Engineer: Which surface does the binder cover on this target, the PTS glucose transporter subunit IIA from Nocardia?

The target sequence is: MTIRITAPLDGRAVPLSEVPDPVFSAEMVGSGVAVEPLDTYAATTVVAPVSGTIVKLHPHAAVIVTGNGTGVLLHVGIDTVGKPELFERNAVAGMYVTVGEPLITFSPNEIRRQGLSAAVPVVIMDTAPGSVRDPHLGPVTKGSVLFSF

The starting 92-residue minibinder is: MSDLFEEMRDLVDEARELGFGDIDLDGEAVEEDGEVVLLFNMEGEERIISQDEIERFMEVLKNLTKDQLVNKLMDFMILKFFSPDDEEERRR

In silico complex, binder last:
């Protein structure tokens, strides 16, 4: 069974190995692709990369569980867990969402101004390194195919 | 007490002093039968980070300062909590 993951925002899709965070880049959380957001202060809404139920929602991160039980982590920025004021949640835990529904709004360049990476890892939780298939690296737009699992 | 236990205890103690923000999270390094684990509770649910995971974490992050390690540990605990370990049962 193949799950198709879509880009949650416009930007540049990069391998997890390029994320400046050893936990993500060593794929300790799981395998996936990251999106580097555009160079902008404008409010950017990160949308559901897959259909499913939101089981966890924090200002900087969301976990969606698909119909077949696959956990997909969307993590906004690096080292952002302690900065909830930089984010606005657009959904609630327990909600069912479809691809493209809003989850979290932030300013990429506000994160960058703080000296932090604005990278957005999209990870299939608890999967071995190299588990993703057909990564679509380079320029992406919200809703385009990012990778398959 | 092992060097790994003392190091993890110190990191967890520093994370607790900084506060986990508004997140309902607390943790403790525990050494039992020569094995070091990190036991934590988040939002009323208990989780464990095994010695193998702790060793991997420390090796991957060996070049970071202690302050950087504390921040990474906090995020790592939250990410381990996010892992869906009971979701299949809830789906029937």
């Amino acid at each position: 069974m193949t799950i198709r993951i879509t880009a949650p925002l416009d930007g540049r899709a990069v391998p997890l190995s390029e994320v400046p965070d050893p936990v993500f880049s060593a794929e300790m959380v799981g395998s996936g692709v990251a999106v580097e957001p555009l160079d902008t202060y404008a409010a950017t809404t990160v949308v559901a990369p897959v259909s499913g139920t939101i089981v966890k929602l924090h200002p900087h991160a969301a976990v969606i569980v698909t119909g077949n039980g696959t956990g997909v982590l969307l993590h906004v920025g690096i080292d952002t867990v302690g900065k909830p004021e930089l984010f606005e949640r657009n959904a609630v835990a327990g909600m069912y969402v479809t691809v493209g529904e809003p989850l979290i709004t932030f300013s990429p360049n506000e994160i960058r101004r703080q000296g932090l990476s604005a990278a957005v890892p999209v990870v299939i939780m608890d999967t071995a390194p190299g588990s993703v298939r057909d990564p679509h690296l380079g320029p992406v737009t919200k809703g385009s195919v990012l990778f398959s699992f | 007490m092992s060097d790994l236990f003392e190091e993890m205890r110190d990191l967890v103690d520093e994370a607790r002093e900084l506060g986990f923000g508004d997140i309902d999270l607390d943790g403790e390094a525990v050494e039992e039968d020569g094995e070091v684990v990190l036991l934590f509770n988040m939002e009323g649910e208990e989780r464990i980070i095994s010695q193998d995971e702790i060793e991997r974490f420390m090796e991957v992050l060996k070049n970071l300062t202690k302050d950087q390690l504390v921040n990474k540990l906090m995020d790592f605990m939250i990410l381990k909590f996010f892992s869906p370990d009971d979701e299949e049962e809830r789906r029937r």

Analyst: It covers a sheet face bearing target K56, H58, A61, V63 and H75, and a hydrophobic patch around P22, V23 and M28, with acidic D21, D79 and D126 in nearby loops. Binder helices 2 and 3 supply most contacts. Every structure and outcome here is a computed prediction, and none is measured.

Engineer: The first candidate is I23→T/E45→D/K72→Y. Binder I23 rests on target H58, E45 grazes target K56, and K72 in helix 3 forms salt bridges with target D21 and D79. Might it bind more poorly?

Analyst: Yes, far poorer binding is expected, and no reliable pose emerges. Losing the positive charge between two aspartates is a plausible cause, though the mutations are not separated.

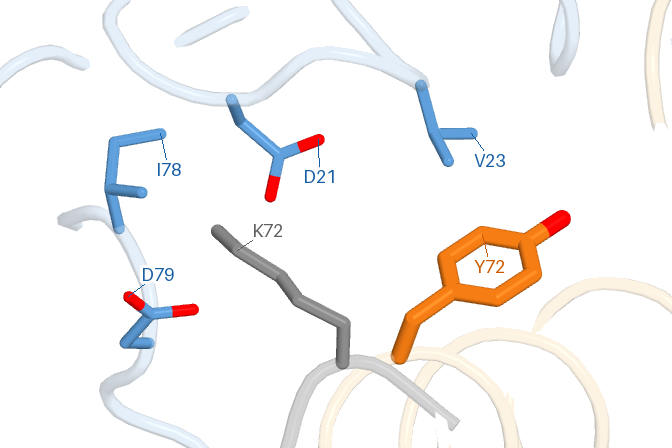
Binder K72→Y near target D21, V23, I78 and D79, with the old side chain gray, the new one orange and target residues blue. Throughout, dashed lines are the polar contacts of just the one model drawn; the text counts only contacts that most of the models share.

Engineer: In helix 3, binder D75 hydrogen-bonds to target H75, while F82 lies across the sheet, including target H58, A61 and V63. Would you expect D75→Q/F82→I to destabilise the complex?

Analyst: Yes, it is likely destabilised, and the binder's placement becomes uncertain. Isoleucine may cover the sheet less well than a flat ring, but the glutamine could also contribute.

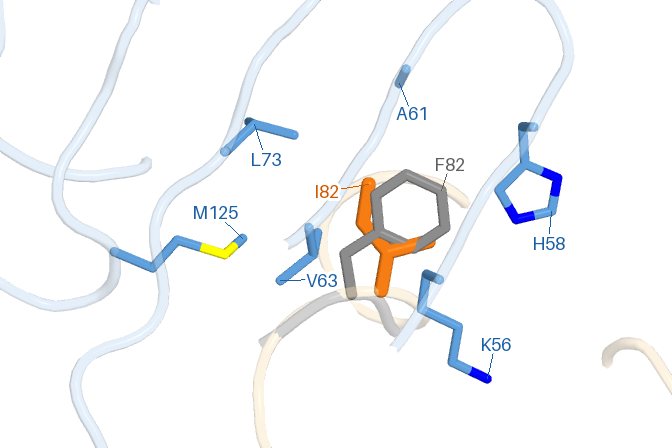
Binder F82→I beside target K56, H58, A61 and V63.

Engineer: E43→L/F82→Y changes that same ring and a binder loop glutamate that hydrogen-bonds to target H58. Does it compromise recognition?

Analyst: Yes, predicted recognition suffers, with no dependable pose. Leucine cannot make that hydrogen bond, and tyrosine may push a hydroxyl into a nonpolar spot.

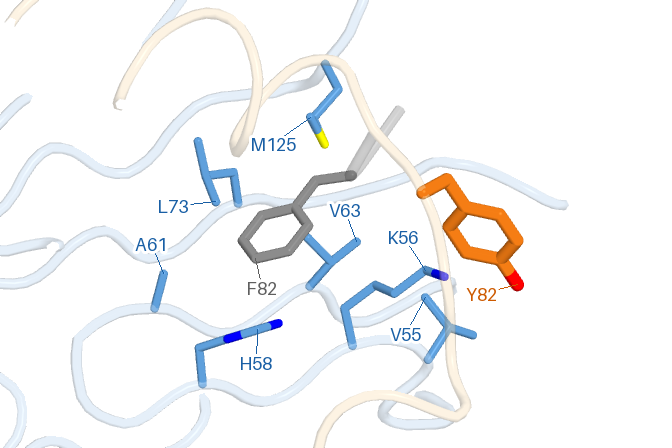
Binder F82→Y, laid onto the earlier pose, near target H58, A61, V63 and L73.

Engineer: Binder V60 in helix 2 touches target P22 and M28, D75 bonds to target H75, and R90 has no lasting partner. Could V60→L/D75→S/R90→F boost affinity?

Analyst: No, predicted binding stays about level, so the starting design remains the current lead. L60 meets target P22 and A26, while S75 only brushes target V81. The aspartate's bond may be dispensable, unless another change compensates.

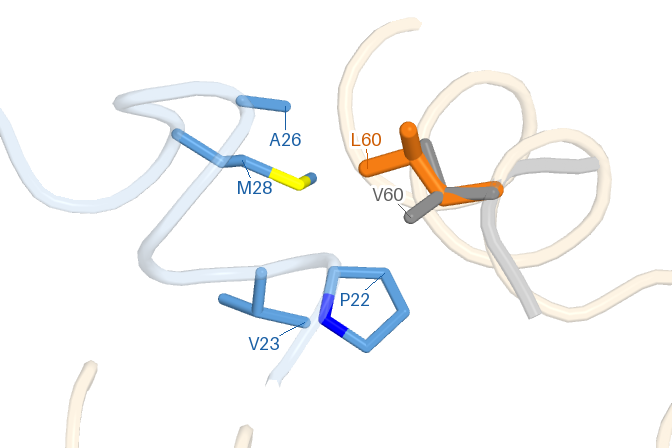
Binder V60→L among target P22, V23, A26 and M28.

Engineer: D75→H alone replaces that aspartate, which sits against target H75 and V81. Would this variant lose grip?

Analyst: No, its grip is predicted to tighten, and it becomes the current lead. Binder H75 hydrogen-bonds to and leans on target D79. Replacing a negative charge near that carboxylate with a hydrogen-bond donor probably helps.

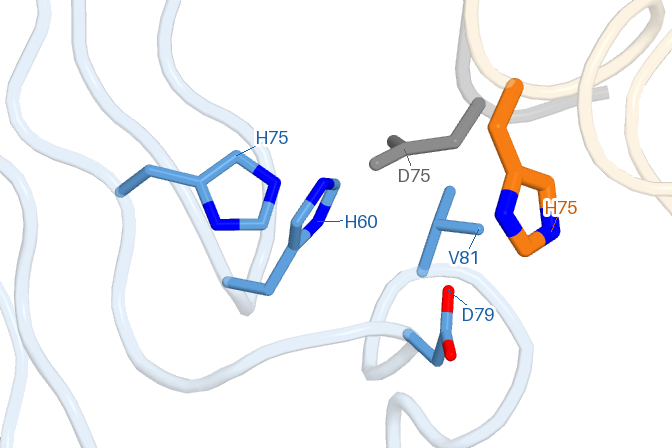
Binder D75→H near target H60, H75, D79 and V81.

Engineer: Binder L61 in helix 2 contacts target P22, and loop residue S83 hydrogen-bonds to target D126. Does L61→E/S83→P improve complementarity?

Analyst: No, modelled binding worsens greatly, leaving no trustworthy pose. Glutamate brings charge to a hydrophobic contact, and proline cannot donate a hydrogen bond. Either could be responsible.

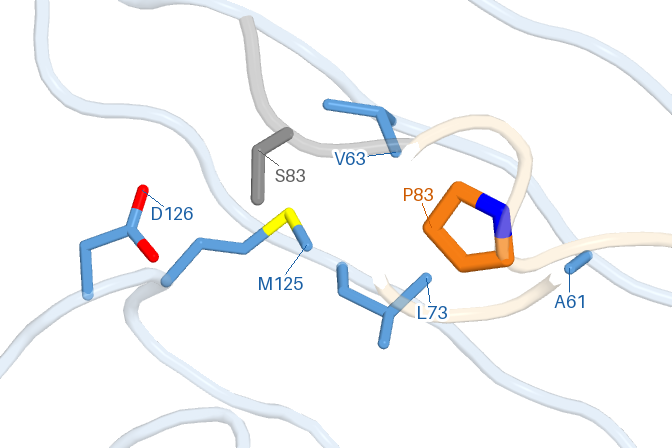
Binder S83→P, laid onto the earlier pose, near target M125 and D126.

Engineer: Binder R56 in helix 2 bonds to the backbone of target A26 and lies against M28. Binder F81 touches target K56, and F82 covers the sheet. Might R56→H/F81→I/F82→L bind more poorly?

Analyst: Yes, much poorer binding is expected. H56 loses the backbone bond, I81 scarcely reaches target K56, and L82 retains only target K56 and H58. Binder E43 also loses its bond. The smaller side chains seem to lack the reach.

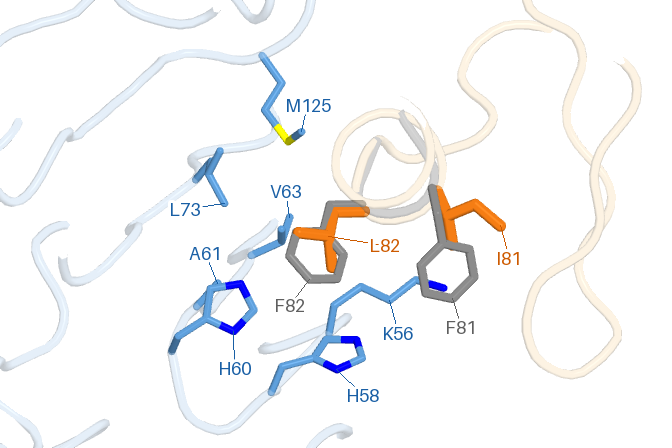
Binder F82→L and F81→I near target K56, H58, A61 and V63.

Engineer: Binder R47 in strand 3 sits near the like-charged target K56, and R56 holds target A26 and M28. Would R47→L/R56→K destabilise the complex?

Analyst: Yes, severe destabilisation is predicted. L47 has no stable contact, and the new lysine keeps target M28 but misses A26. That lost backbone bond may outweigh any relief from repulsion, or leucine may disturb the binder's strand.

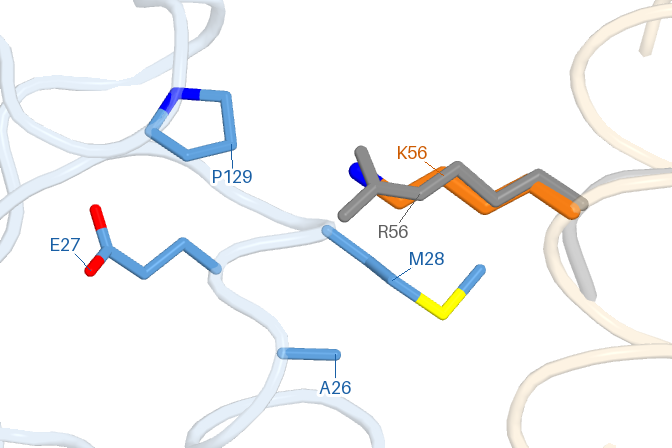
Binder R56→K beside target A26, E27 and M28.

Engineer: Binder E43 bonds to target H58, E53 skims target M28, and L61 meets target P22. Does E43→D/E53→D/L61→F compromise recognition?

Analyst: Yes, computed recognition falls sharply, and the pose is unresolved. Although the changes look conservative, a shorter acid might miss target H58 and a larger ring might crowd P22.

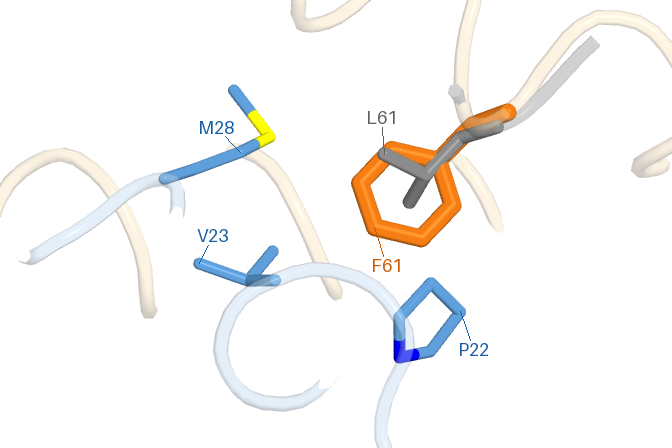
Binder L61→F, laid onto the earlier pose, near target P22, V23 and M28.

Engineer: Binder V60 nestles against target P22, A26 and M28, binder H75 bonds to target D79, and E89 in helix 4 grazes target V65 and G69. Could V60→I/H75→F/E89→D boost affinity?

Analyst: No, weaker binding is predicted. I60 loses target P22, D89 has no steady partner, and F75 turns toward target V23, F24 and H75. That packing may not repay the lost hydrogen bond.

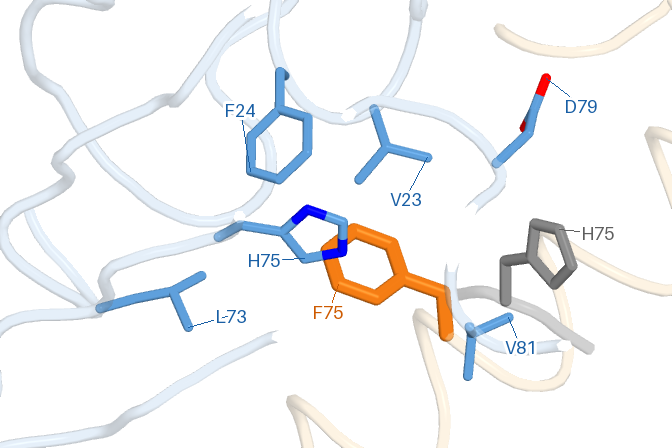
Binder H75→F among target V23, F24, H75 and D79.

Engineer: E43→S alone shortens the binder loop residue bonded to target H58. Would it lose grip?

Analyst: Yes, its grip is expected to loosen. Serine makes no lasting contact, suggesting that glutamate's reach to the histidine matters.

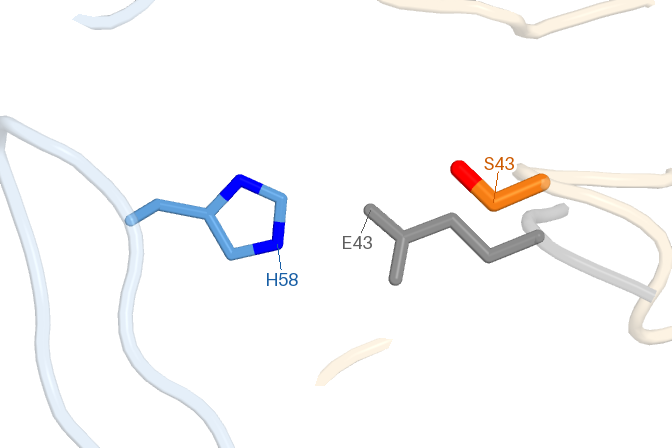
Binder E43→S near target H58.

Engineer: N63→G/D85→L alters two binder loop residues, neither in steady contact with the target. Does it improve complementarity?

Analyst: Yes, predicted binding improves, making this the current lead. Neither new residue engages the target. Binder F20 gains contact with target V81, but it also does so with R47→L/R56→K, so the contacts do not explain the gain.

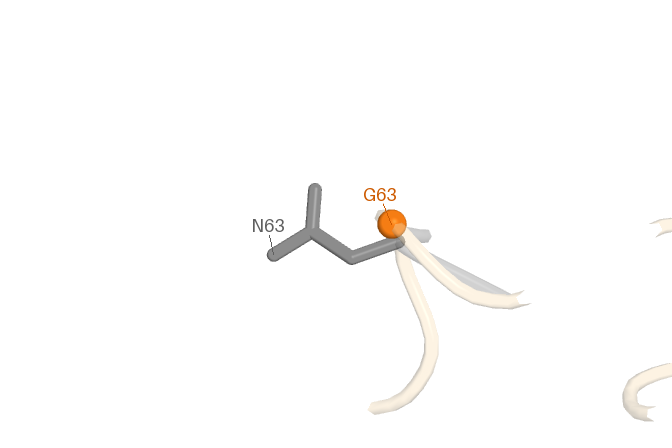
Binder N63→G, with no target residue close enough to be drawn.

Engineer: Binder D52 in helix 2 has no regular partner, while I78 in helix 3 rests on target V81. Might D52→E/I78→E bind more poorly?

Analyst: Yes, far poorer binding is expected. E78 gains hydrogen bonds to target H58 and H60, but binder H75 switches from target D79 to D21, and F76 leaves target V23. Partly burying a charge may cost more than the bonds return.

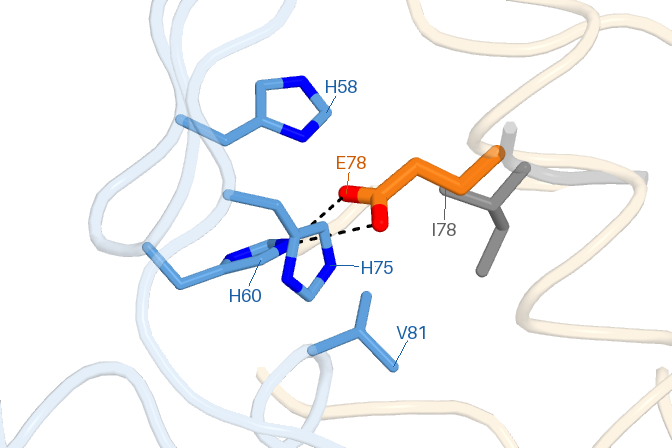
Binder I78→E near target H58, H60, H75 and V81.

Engineer: Binder M58 makes no steady contact, N71 in helix 3 just reaches target D79, and F81 leans on target K56. Would M58→L/N71→Y/F81→A destabilise the complex?

Analyst: No, it is predicted to be stabilised, and this becomes the current lead. Y71 lies against target D79 and bonds to its backbone, while binder H75 now bonds to target H75. A81 hardly touches target K56, and L58 stays uninvolved. The tyrosine plausibly helps, but its effect is not isolated.

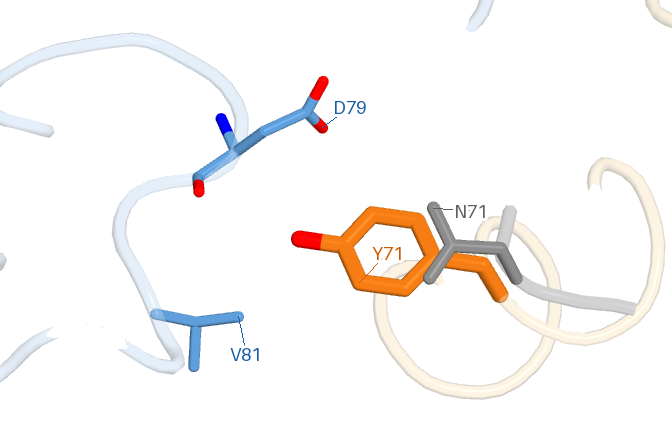
Binder N71→Y beside target D79 and V81.

Engineer: Binder I23 now grazes target V81, binder H75 bonds to target H75, and L79 in helix 3 contacts target F24 and V29. Does I23→Y/H75→Q/L79→Y compromise recognition?

Analyst: Yes, modelled recognition declines. Yet both tyrosines broaden their contacts, Y79 bonds to target H75, and Q75 bonds to target D79. Binder E45 loses its salt bridge to target K56, so the extra bulk may shift the fit.

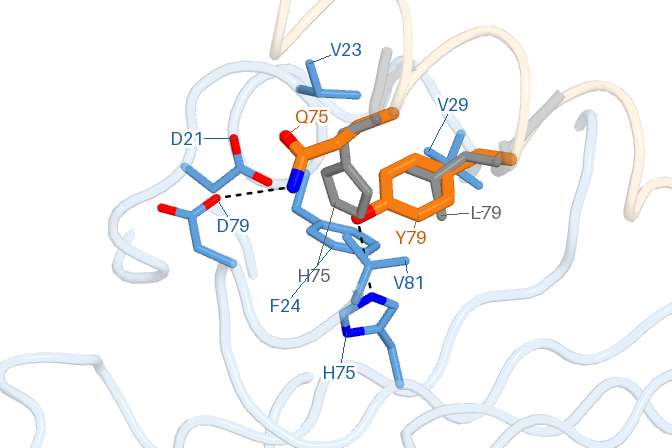
Binder L79→Y and H75→Q near target F24, V29, H75 and D79.

Engineer: Binder V60 sits on the hydrophobic patch, I78 now only brushes target V81, and F82 covers the sheet. Could V60→I/I78→E/F82→M boost affinity?

Analyst: No, a large drop is predicted. I60 keeps the same partners, E78 bonds to target H60, and M82 extends to target A62 and L73. Flexible methionine may be a poor substitute for a rigid ring, though the other mutations could share the blame.

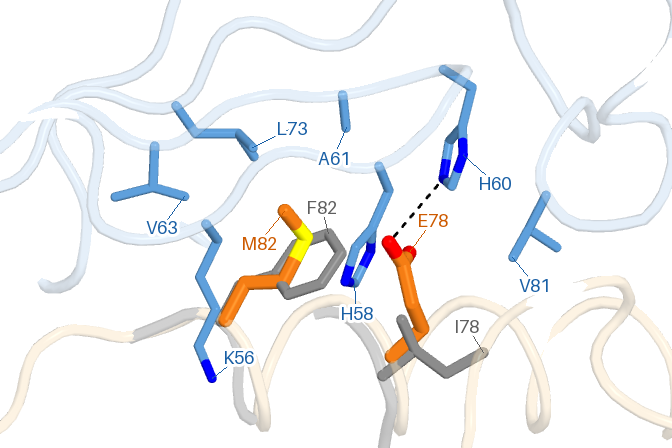
Binder F82→M and I78→E near target H58, H60, V63 and V81.

Engineer: V60→I/L69→A changes the binder valine touching target P22, A26 and M28, plus a helix 3 leucine without steady target contact. Would it lose grip?

Analyst: Yes, a looser grip is expected. I60 trades target A26 for V23, and binder L61 loses target P22. Every candidate with I60 fares worse, but none isolates it, and A69 could weaken the binder's own packing.

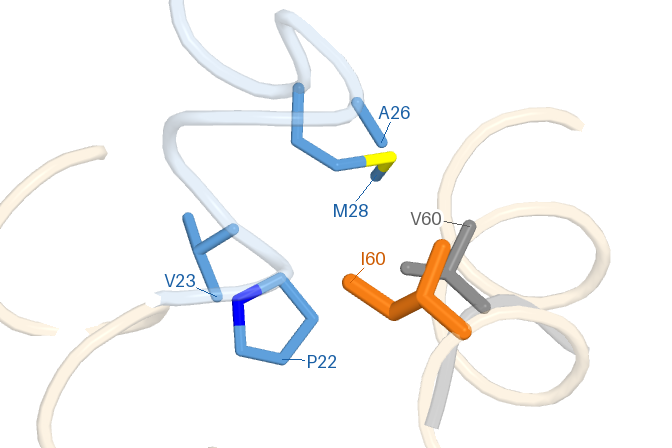
Binder V60→I among target P22, V23, A26 and M28.

Engineer: Does I78→E alone, replacing that light touch on target V81, improve complementarity?

Analyst: No, computed binding worsens, although E78 again bonds to target H60. The cost of stripping water from a carboxylate would fit all three candidates carrying it.

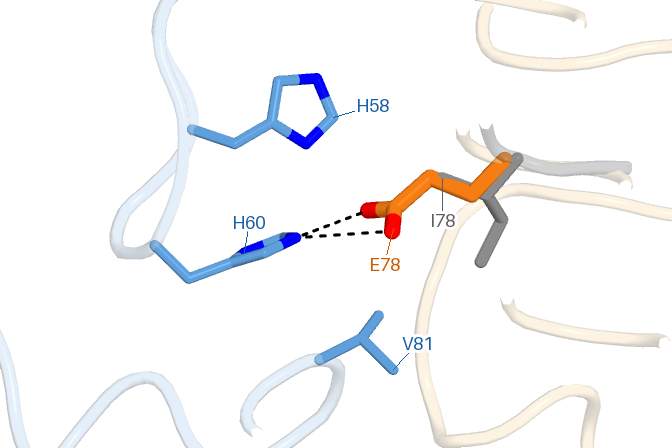
Binder I78→E near target H58, H60 and V81.

Engineer: Which design comes out best overall?

Analyst: The one carrying M58→L/N63→G/N71→Y/D75→H/F81→A/D85→L. It is predicted to bind far better than the start, with a confidently modelled interface.

Its sequence is: MSDLFEEMRDLVDEARELGFGDIDLDGEAVEEDGEVVLLFNMEGEERIISQDEIERFLEVLKGLTKDQLVYKLMHFMILKAFSPLDEEERRR

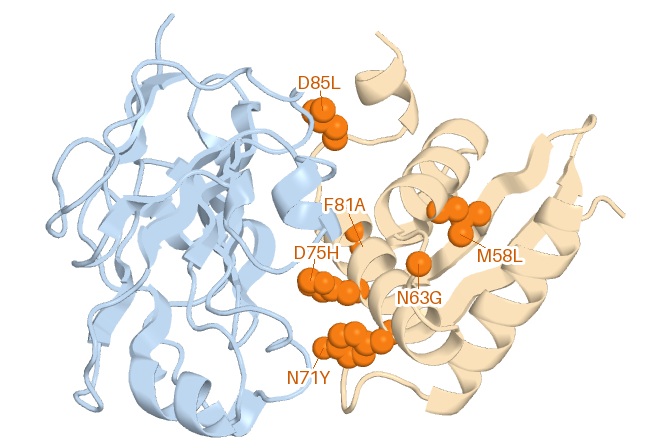
The final complex, with the target pale blue, the binder pale orange and side chains that differ from the start as orange spheres.

Engineer: What does this target want from a binder?

Analyst: The predictions favor phenylalanine at binder position 82 on the sheet, and hydrophobic V60, L61, F76 and L79 over the patch from target P22 to V29. Near target D21, D79 and H75, they favor a positive binder K72 and rings that can hydrogen-bond at 71 and 75. Around these, binder E43 reaches target H58, E45 pairs with target K56, S83 bonds to target D126, and R56 lies along target M28.

Single mutations give the firmest guidance: histidine over aspartate at binder 75, glutamate over serine at 43, and isoleucine over glutamate at 78. Combined mutations argue more tentatively against replacing binder F82, R56 or L61. Above all, the predictions discourage placing acids at hydrophobic contacts or beside the target's aspartates, even when they make a hydrogen bond.